Mutating a nanobody against a T9SS type A sorting domain-containing protein

The surface this nanobody covers is a stretch of beta strands and neighbouring loops, where hydrophobic side chains lie beside lysines. It belongs to a T9SS type A sorting domain-containing protein from an Ignavibacteriaceae bacterium. All structures and binding effects described here are computed predictions, not laboratory measurements.

Target sequence: MRYSIPNVGAQCIVPVQLKVYDILGNEVATLVNEEKAVGYYEVEWDASRVASGVYIYRLAAGSFVSTKKMMILK

Starting nanobody: QVQLQESGGGLVQAGGSLRLSCAASGTLSSDAIMGWYRQAPGKERELVAGIEGDDITAYADSVKSRFTISRDNAKNTVYLQMNSLKPEDTAVYYCAAVDDDDDVKLYWGQGTQVTVSS

Folding the sequences together gives this model.
Amino acid sequence: MRYSIPNVGAQCIVPVQLKVYDILGNEVATLVNEEKAVGYYEVEWDASRVASGVYIYRLAAGSFVSTKKMMILK
Amino acid sequence: QVQLQESGGGLVQAGGSLRLSCAASGTLSSDAIMGWYRQAPGKERELVAGIEGDDITAYADSVKSRFTISRDNAKNTVYLQMNSLKPEDTAVYYCAAVDDDDDVKLYWGQGTQVTVSS
Repeated sequence: MRYSIPNVGAQCIVPVQLKVYDILGNEVATLVNEEKAVGYYEVEWDASRVASGVYIYRLAAGSFVSTKKMMILK
Repeated sequence: QVQLQESGGGLVQAGGSLRLSCAASGTLSSDAIMGWYRQAPGKERELVAGIEGDDITAYADSVKSRFTISRDNAKNTVYLQMNSLKPEDTAVYYCAAVDDDDDVKLYWGQGTQVTVSS
């Protein structure tokens, strides 16, 4: 999965969480939980242990929040 | 705002067929995912089938080869053709739509009952 951390004001390094949920709202994974600088990043999600279906990843970076959908095919 | 309305549920004998429909009012993006979920008494809601665009489909293992999801030309209506129905398919079937043209928007229908008698 690719993600970006935008310029979120005066801070150069911000706390970042990238989490994955099913569409029922259950958290199924945390892919990033650390401080990061502005930039473009990539992380692998090993989805071998989840069922086929629709999942939502949520990126929180300081005050910035973004969500995107994905479909897992098995 | 998108609203989803299911139809086509009912009572059917085992081995029979039903076709569910879900109509979306409002605008979904062309890559919005639509799908069907079901919830049997005492169980959690689970995926039945999903479709992205025209032809990218996913199915729960328990319904593969028996159920077919499809979408009309306007992409406002999805269908679930249910063949070879079994009593264990008895559940409330919910239509869902997931769109992320901006952040994720999630829409659910009210559900339609499917009852398969032995």

Residues are numbered sequentially along each chain, not by an antibody scheme. The binder uses its three variable loops, CDR1 to CDR3, and part of its framework. Each variant is made from, and compared with, the best design so far, called the parent.

V98W changes a CDR3 valine that rests against the target's Val54 and Lys69. Set against the parent, this variant is predicted to be a far weaker binder. No reliable bound arrangement emerges, which suggests that tryptophan is too bulky for the space.

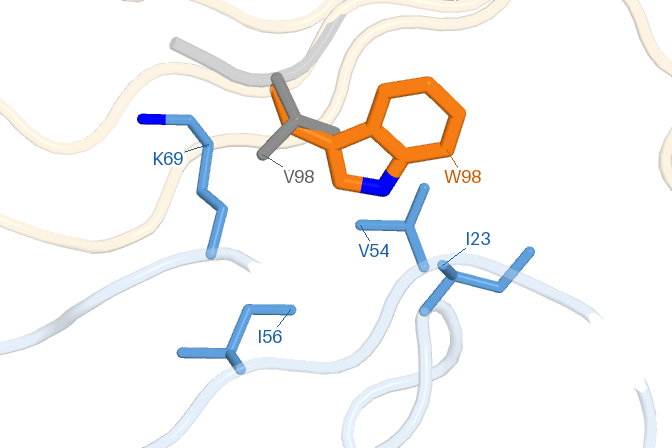
V98W near target Ile23, Val54, Ile56 and Lys69, with the old side chain gray, the new one orange and target residues blue. Each close-up shows one of several predicted models, with close polar atoms joined by dashes; the text follows the consensus of the predictions, so the two can differ.

L106I alters a CDR3 leucine that touches target Ile23. Its modelled effect is to raise affinity. Isoleucine keeps that contact and also reaches target Ile56, so branching closer to the backbone probably suits this hydrophobic patch. The variant becomes the parent.

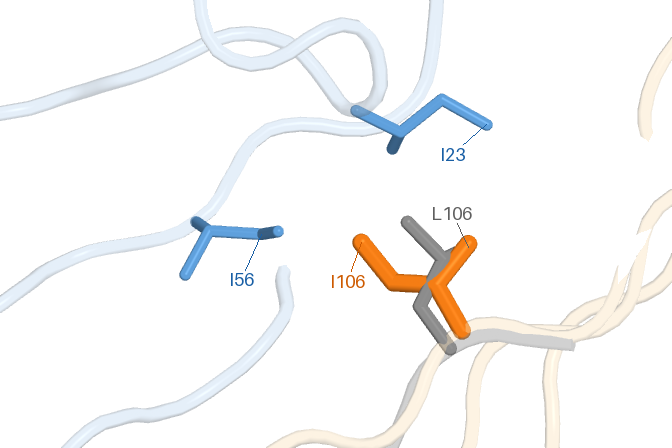
L106I beside target Ile23 and Ile56.

A58I enlarges a CDR2 alanine lying against target Met71. With it in place, the binder is predicted to outperform the parent. The isoleucine spreads across target Ser52, Gly53, Met71 and Leu73, and this packing apparently outweighs a lost hydrogen bond from binder Lys64 to the backbone of target Lys74. The mutation is carried forward.

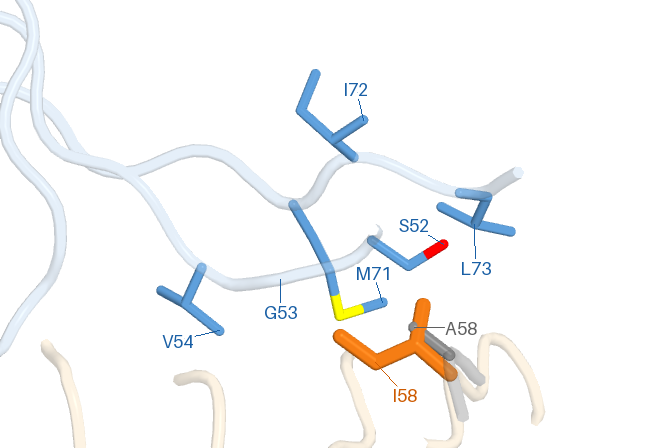
A58I among target Ser52, Gly53, Met71 and Leu73.

V104F replaces a CDR3 valine that nestles among target Ile56, Thr67, Lys68 and Lys69 while its backbone hydrogen-bonds to Thr67. It is expected to lower affinity. The ring touches target Tyr21, Ile56, Arg58 and Thr67 but gives up the lysines and the hydrogen bond, and binder Asp101 now bonds to Thr67. The extra bulk seems to displace the loop.

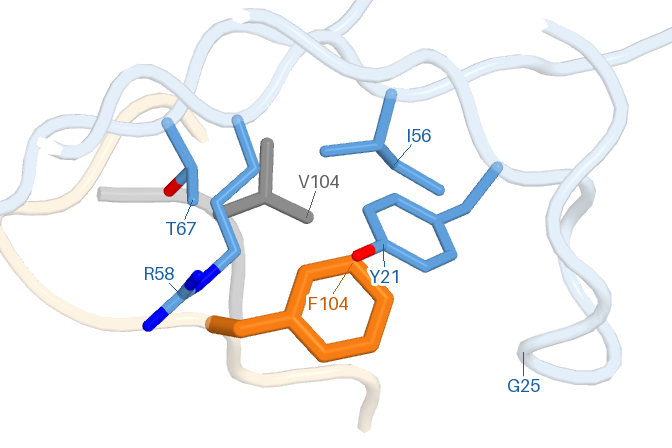
V104F near target Tyr21, Ile56, Arg58 and Thr67, with the old binder laid onto the new pose.

E52P+I106T changes a CDR2 glutamate, which forms a salt bridge with target Lys69 and touches Met71, and the CDR3 isoleucine on target Ile23 and Ile56. The pair strongly disfavors predicted binding. Proline retains only Met71, and threonine makes no lasting contact. Lost hydrophobic packing or a constrained CDR2 backbone could be responsible, but the effects cannot be separated.

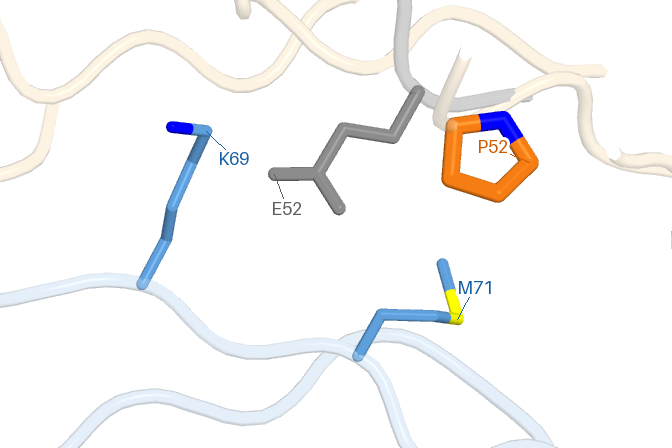
E52P beside target Lys69 and Met71.

I58S shrinks the CDR2 isoleucine spanning target Ser52, Gly53, Met71 and Leu73. The binder bearing it is predicted to stick less well than the parent. Serine reaches only Met71, as alanine did, which supports the idea that this position benefits from a larger nonpolar side chain.

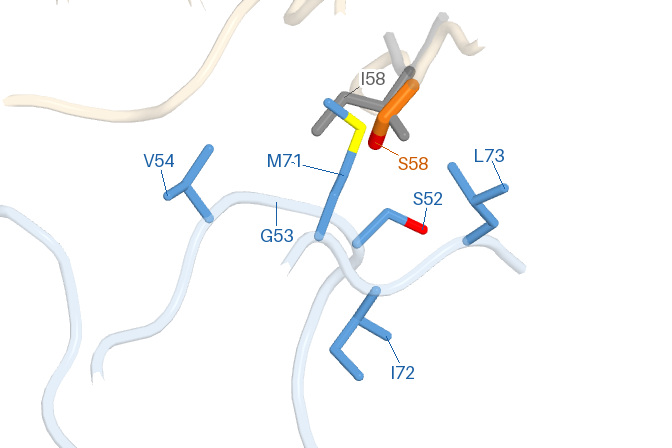
I58S among target Ser52, Gly53, Met71 and Leu73.

V104Y returns to the CDR3 valine seated on target Ile56 and Thr67 through Lys69. Compared with the parent, it is modelled as a weaker binder. Tyrosine keeps target Ile56 and hydrogen-bonds to the backbone of Gly25, but leaves the Thr67 strand. New interactions, including a salt bridge from binder Asp103 to target Arg58, apparently fail to compensate.

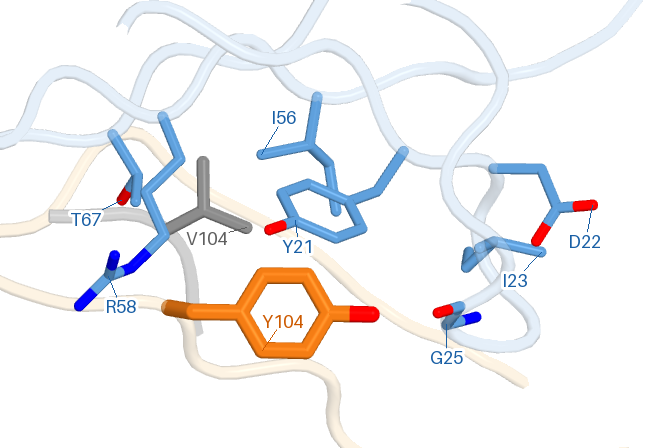
V104Y near target Gly25, Ile56, Arg58 and Thr67, with the old binder laid onto the new pose.

D99E lengthens a CDR3 aspartate that only grazes target Lys69. The computed effect is to leave affinity about unchanged, and the parent stays. Glutamate remains just as peripheral. Binder Glu52 loses its salt bridge to target Lys69, hinting that this pairing is dispensable.

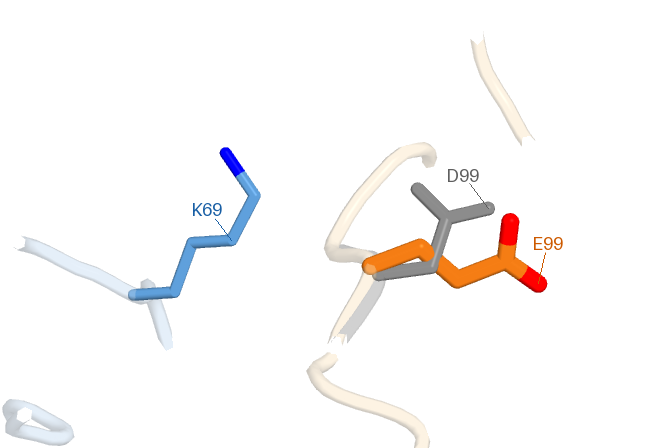
D99E near target Lys69.

I56L changes the binder's own Ile56, in CDR2, which touches target Met71 and Leu73. With leucine in place, the binder roughly matches the parent in the prediction. Only the Met71 contact remains, so reaching Leu73 from here probably matters little. The mutation is not kept.

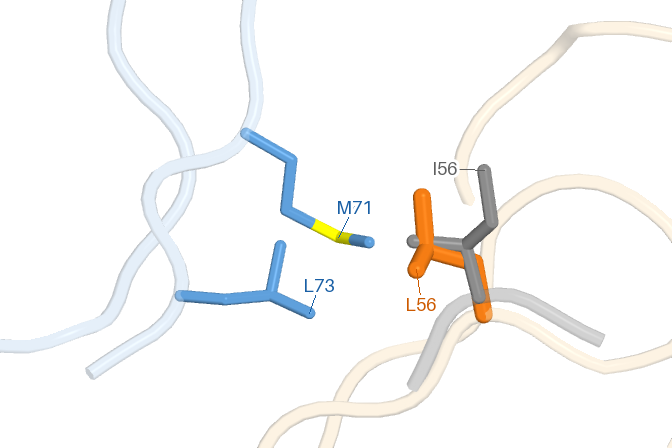
I56L beside target Met71 and Leu73.

E52R+D103N alters the CDR2 glutamate on target Lys69 and Met71, along with a CDR3 aspartate that hydrogen-bonds to the backbone of target Thr67. Together they are expected to raise affinity, and both pass into the parent. Arginine loses the salt bridge but keeps Met71, while asparagine preserves the hydrogen bond and adds contact with target Ser66. That closer fit may help, though neither mutation can be credited alone.

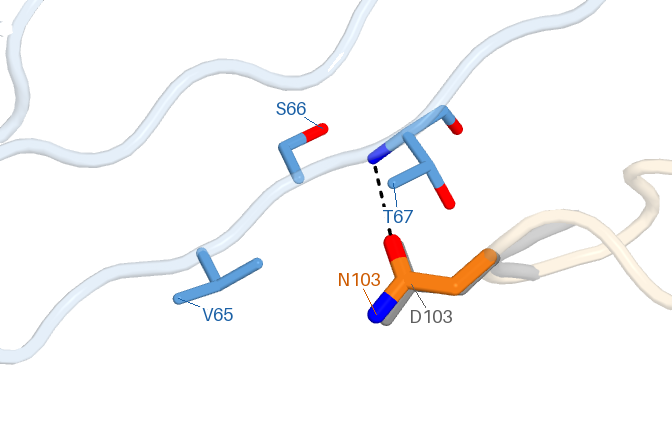
D103N beside target Val65, Ser66 and Thr67.

G50I adds a side chain to a CDR2 glycine that just brushes target Met71. Its influence on predicted binding is about neutral, so glycine stays. The new isoleucine meets target Gly53 while binder Ile58 loses it, which looks like a simple exchange of contacts.

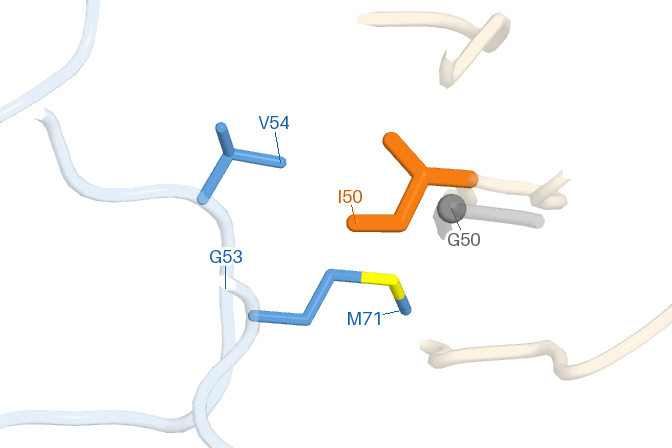
G50I near target Gly53, Val54 and Met71.

G50Y+Y59F changes that glycine near target Met71 and a CDR2 tyrosine with no consistent target contact. This binder is predicted to hold the target less well than the parent. Tyr50 touches target Val54, Phe59 stays uninvolved, and binder Arg52 ends up close to target Lys69. Repulsion between those positive charges may contribute, but neither mutation is tested alone.

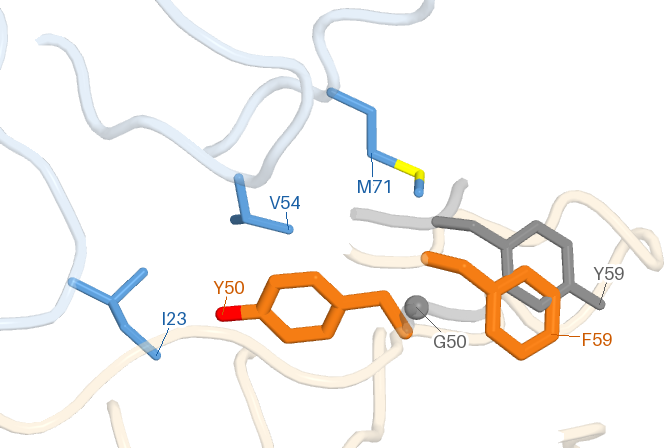
G50Y+Y59F with target Ile23, Val54 and Met71.

I33F+V104L alters a CDR1 isoleucine lying across target Val54, Lys69 and Met71, and the CDR3 valine on target Ile56 and the Thr67 strand. Against the parent, the variant is computed to be a much weaker binder. It cannot be placed on the target with confidence. Either larger side chain might crowd the centre of the interface.

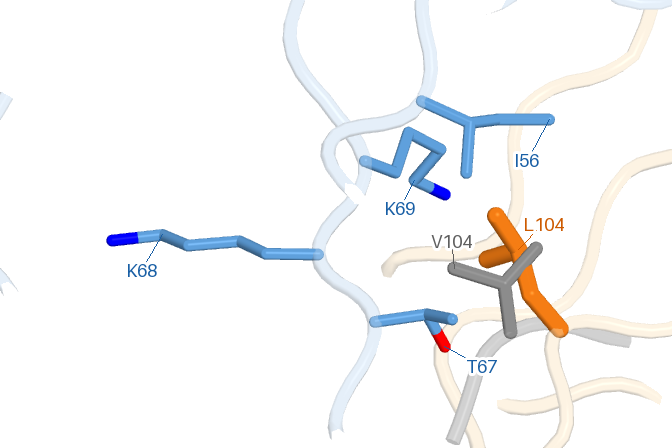
V104L near target Ile56, Thr67, Lys68 and Lys69.

V98Q replaces the CDR3 valine that now touches target Ile23, Val54 and Lys69. Its predicted effect is to lower affinity sharply. No dependable complex results, plausibly because a longer, polar side chain is hard to bury on this nonpolar patch.

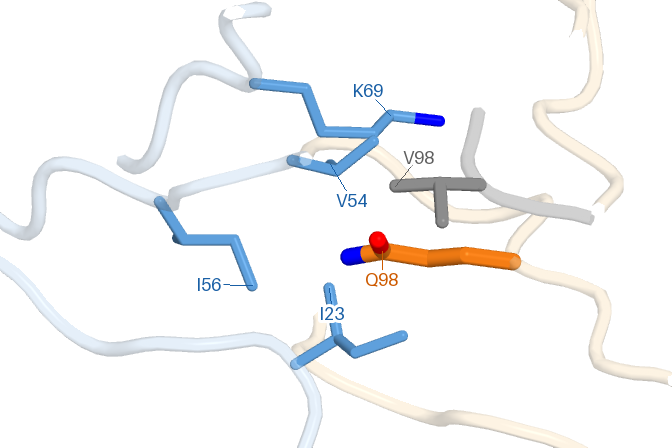
V98Q near target Ile23, Val54, Ile56 and Lys69.

D100A trims a CDR3 aspartate that lies against target Lys68 and Lys69, making both a salt bridge with Lys69 and a hydrogen bond to its backbone. With alanine in place, the binder is predicted to underperform the parent. Only packing against Lys69 survives, so the carboxylate's polar interactions probably matter.

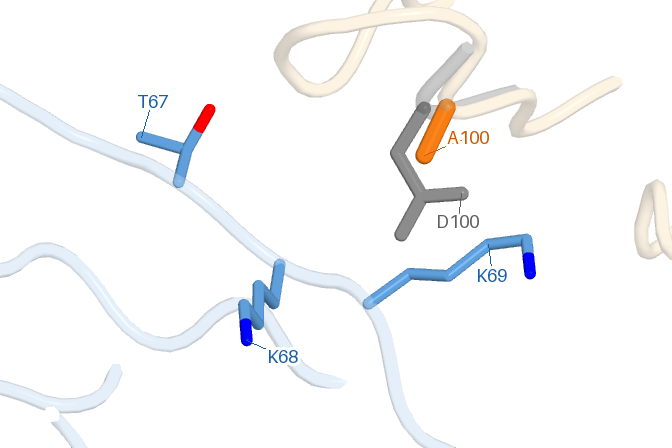
D100A beside target Thr67, Lys68 and Lys69.

D100W+V104I changes the same aspartate on target Lys69 and the CDR3 valine on target Ile56 and Thr67 through Lys69. The combination is expected to lower affinity. Tryptophan scarcely reaches Lys69, and isoleucine loses Lys68 and the backbone bond to Thr67. Binder Asp31 also loses its salt bridge to target Lys69. A disrupted polar network is a likely cause, though each mutation's share is unknown.

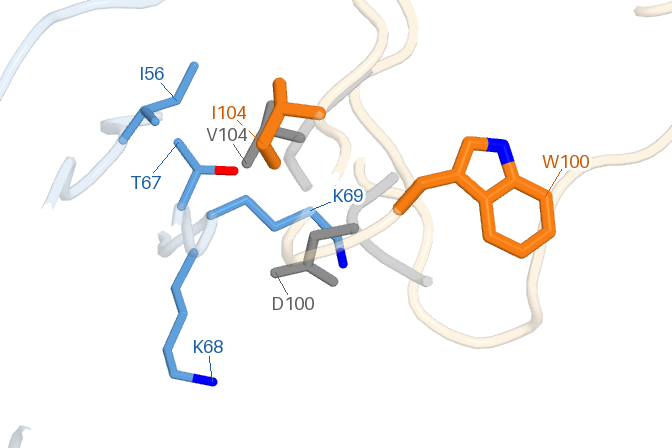
D100W+V104I with target Ile56, Thr67, Lys68 and Lys69.

V98I adds a carbon to the CDR3 valine on target Ile23, Val54 and Lys69. It has a roughly neutral influence on modelled binding and is not kept. Isoleucine holds the same partners, although binder Ile106 loses target Ile56. The site seems to tolerate modest growth if the side chain stays branched and nonpolar.

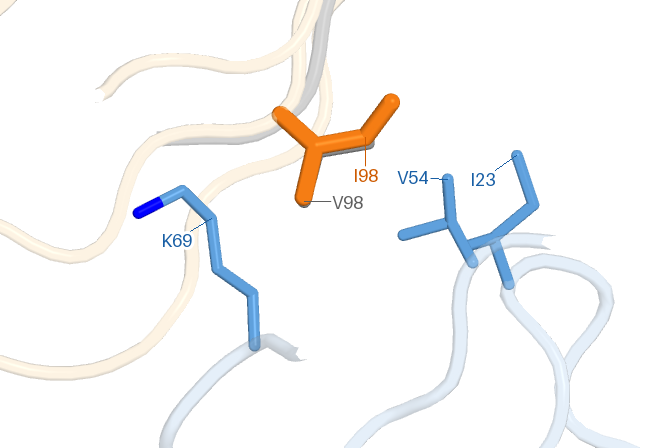
V98I beside target Ile23, Val54 and Lys69.

V104K substitutes lysine for the CDR3 valine among target Ile56, Thr67, Lys68 and Lys69. The binder bearing it is predicted to stick far less well than the parent. No trustworthy pose is found. A long, positive side chain presumably suits neither the hydrophobic seat nor the nearby target lysines.

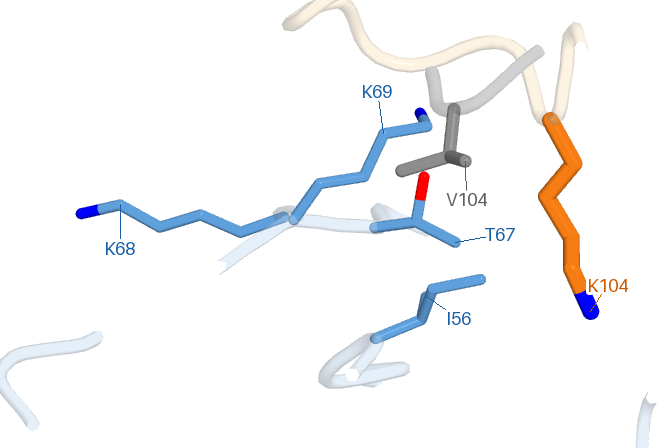
V104K near target Ile56, Thr67, Lys68 and Lys69.

N103Q extends the CDR3 asparagine that touches target Ser66 and bonds to the backbone of Thr67. Set against the parent, it is predicted to be an approximately equivalent binder, and asparagine stays. Glutamine retains both interactions and adds a hydrogen bond to Thr67, a gain perhaps offset by its greater flexibility.

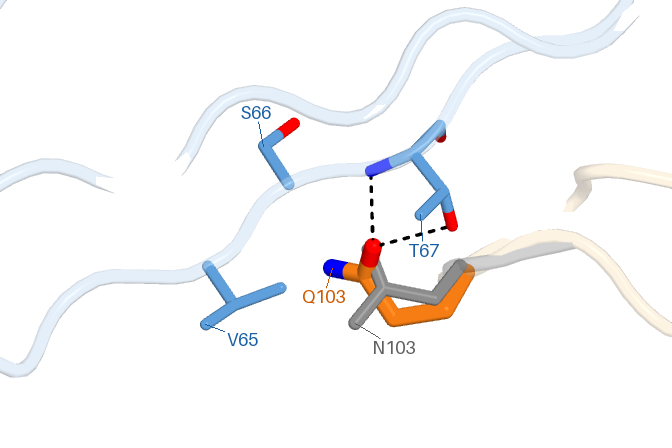
N103Q beside target Val65, Ser66 and Thr67.

The best design overall carries E52R+A58I+D103N+L106I. It is predicted to bind far better than the starting nanobody, with a confidently modelled interface.

Final sequence: QVQLQESGGGLVQAGGSLRLSCAASGTLSSDAIMGWYRQAPGKERELVAGIRGDDITIYADSVKSRFTISRDNAKNTVYLQMNSLKPEDTAVYYCAAVDDDDNVKIYWGQGTQVTVSS

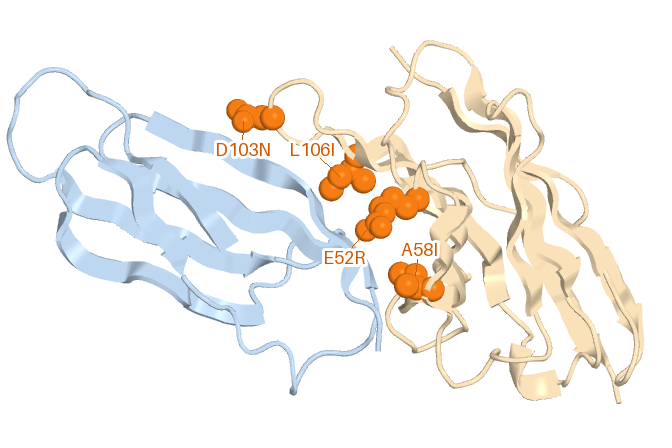
The final complex, with the target pale blue, the binder pale orange and the mutated side chains as orange spheres.

Against this target, the predictions favor compact, branched hydrophobic side chains over the patch formed by target Ile23, Val54, Ile56 and Met71. In the binder, that means valine or isoleucine at 98, isoleucine at 106 and 58, and valine at 104, where every variant with a replacement fares worse. Binder Ile33 also sits on this patch, while framework Tyr37, Arg45 and Trp108, never varied, cover target Ile23 and Leu24.

Around that core, the favored design pairs target Lys69 with binder Asp31 and Asp100, and meets target Thr67 with the backbone of Val104 and an amide side chain at 103. Binder position 52 need not supply a salt bridge, and the single changes tried at 50, 56 and 99 make little difference. The predictions argue against very bulky or polar residues at 98, aromatic or positive ones at 104, small ones at 58, and removing the carboxylate at 100.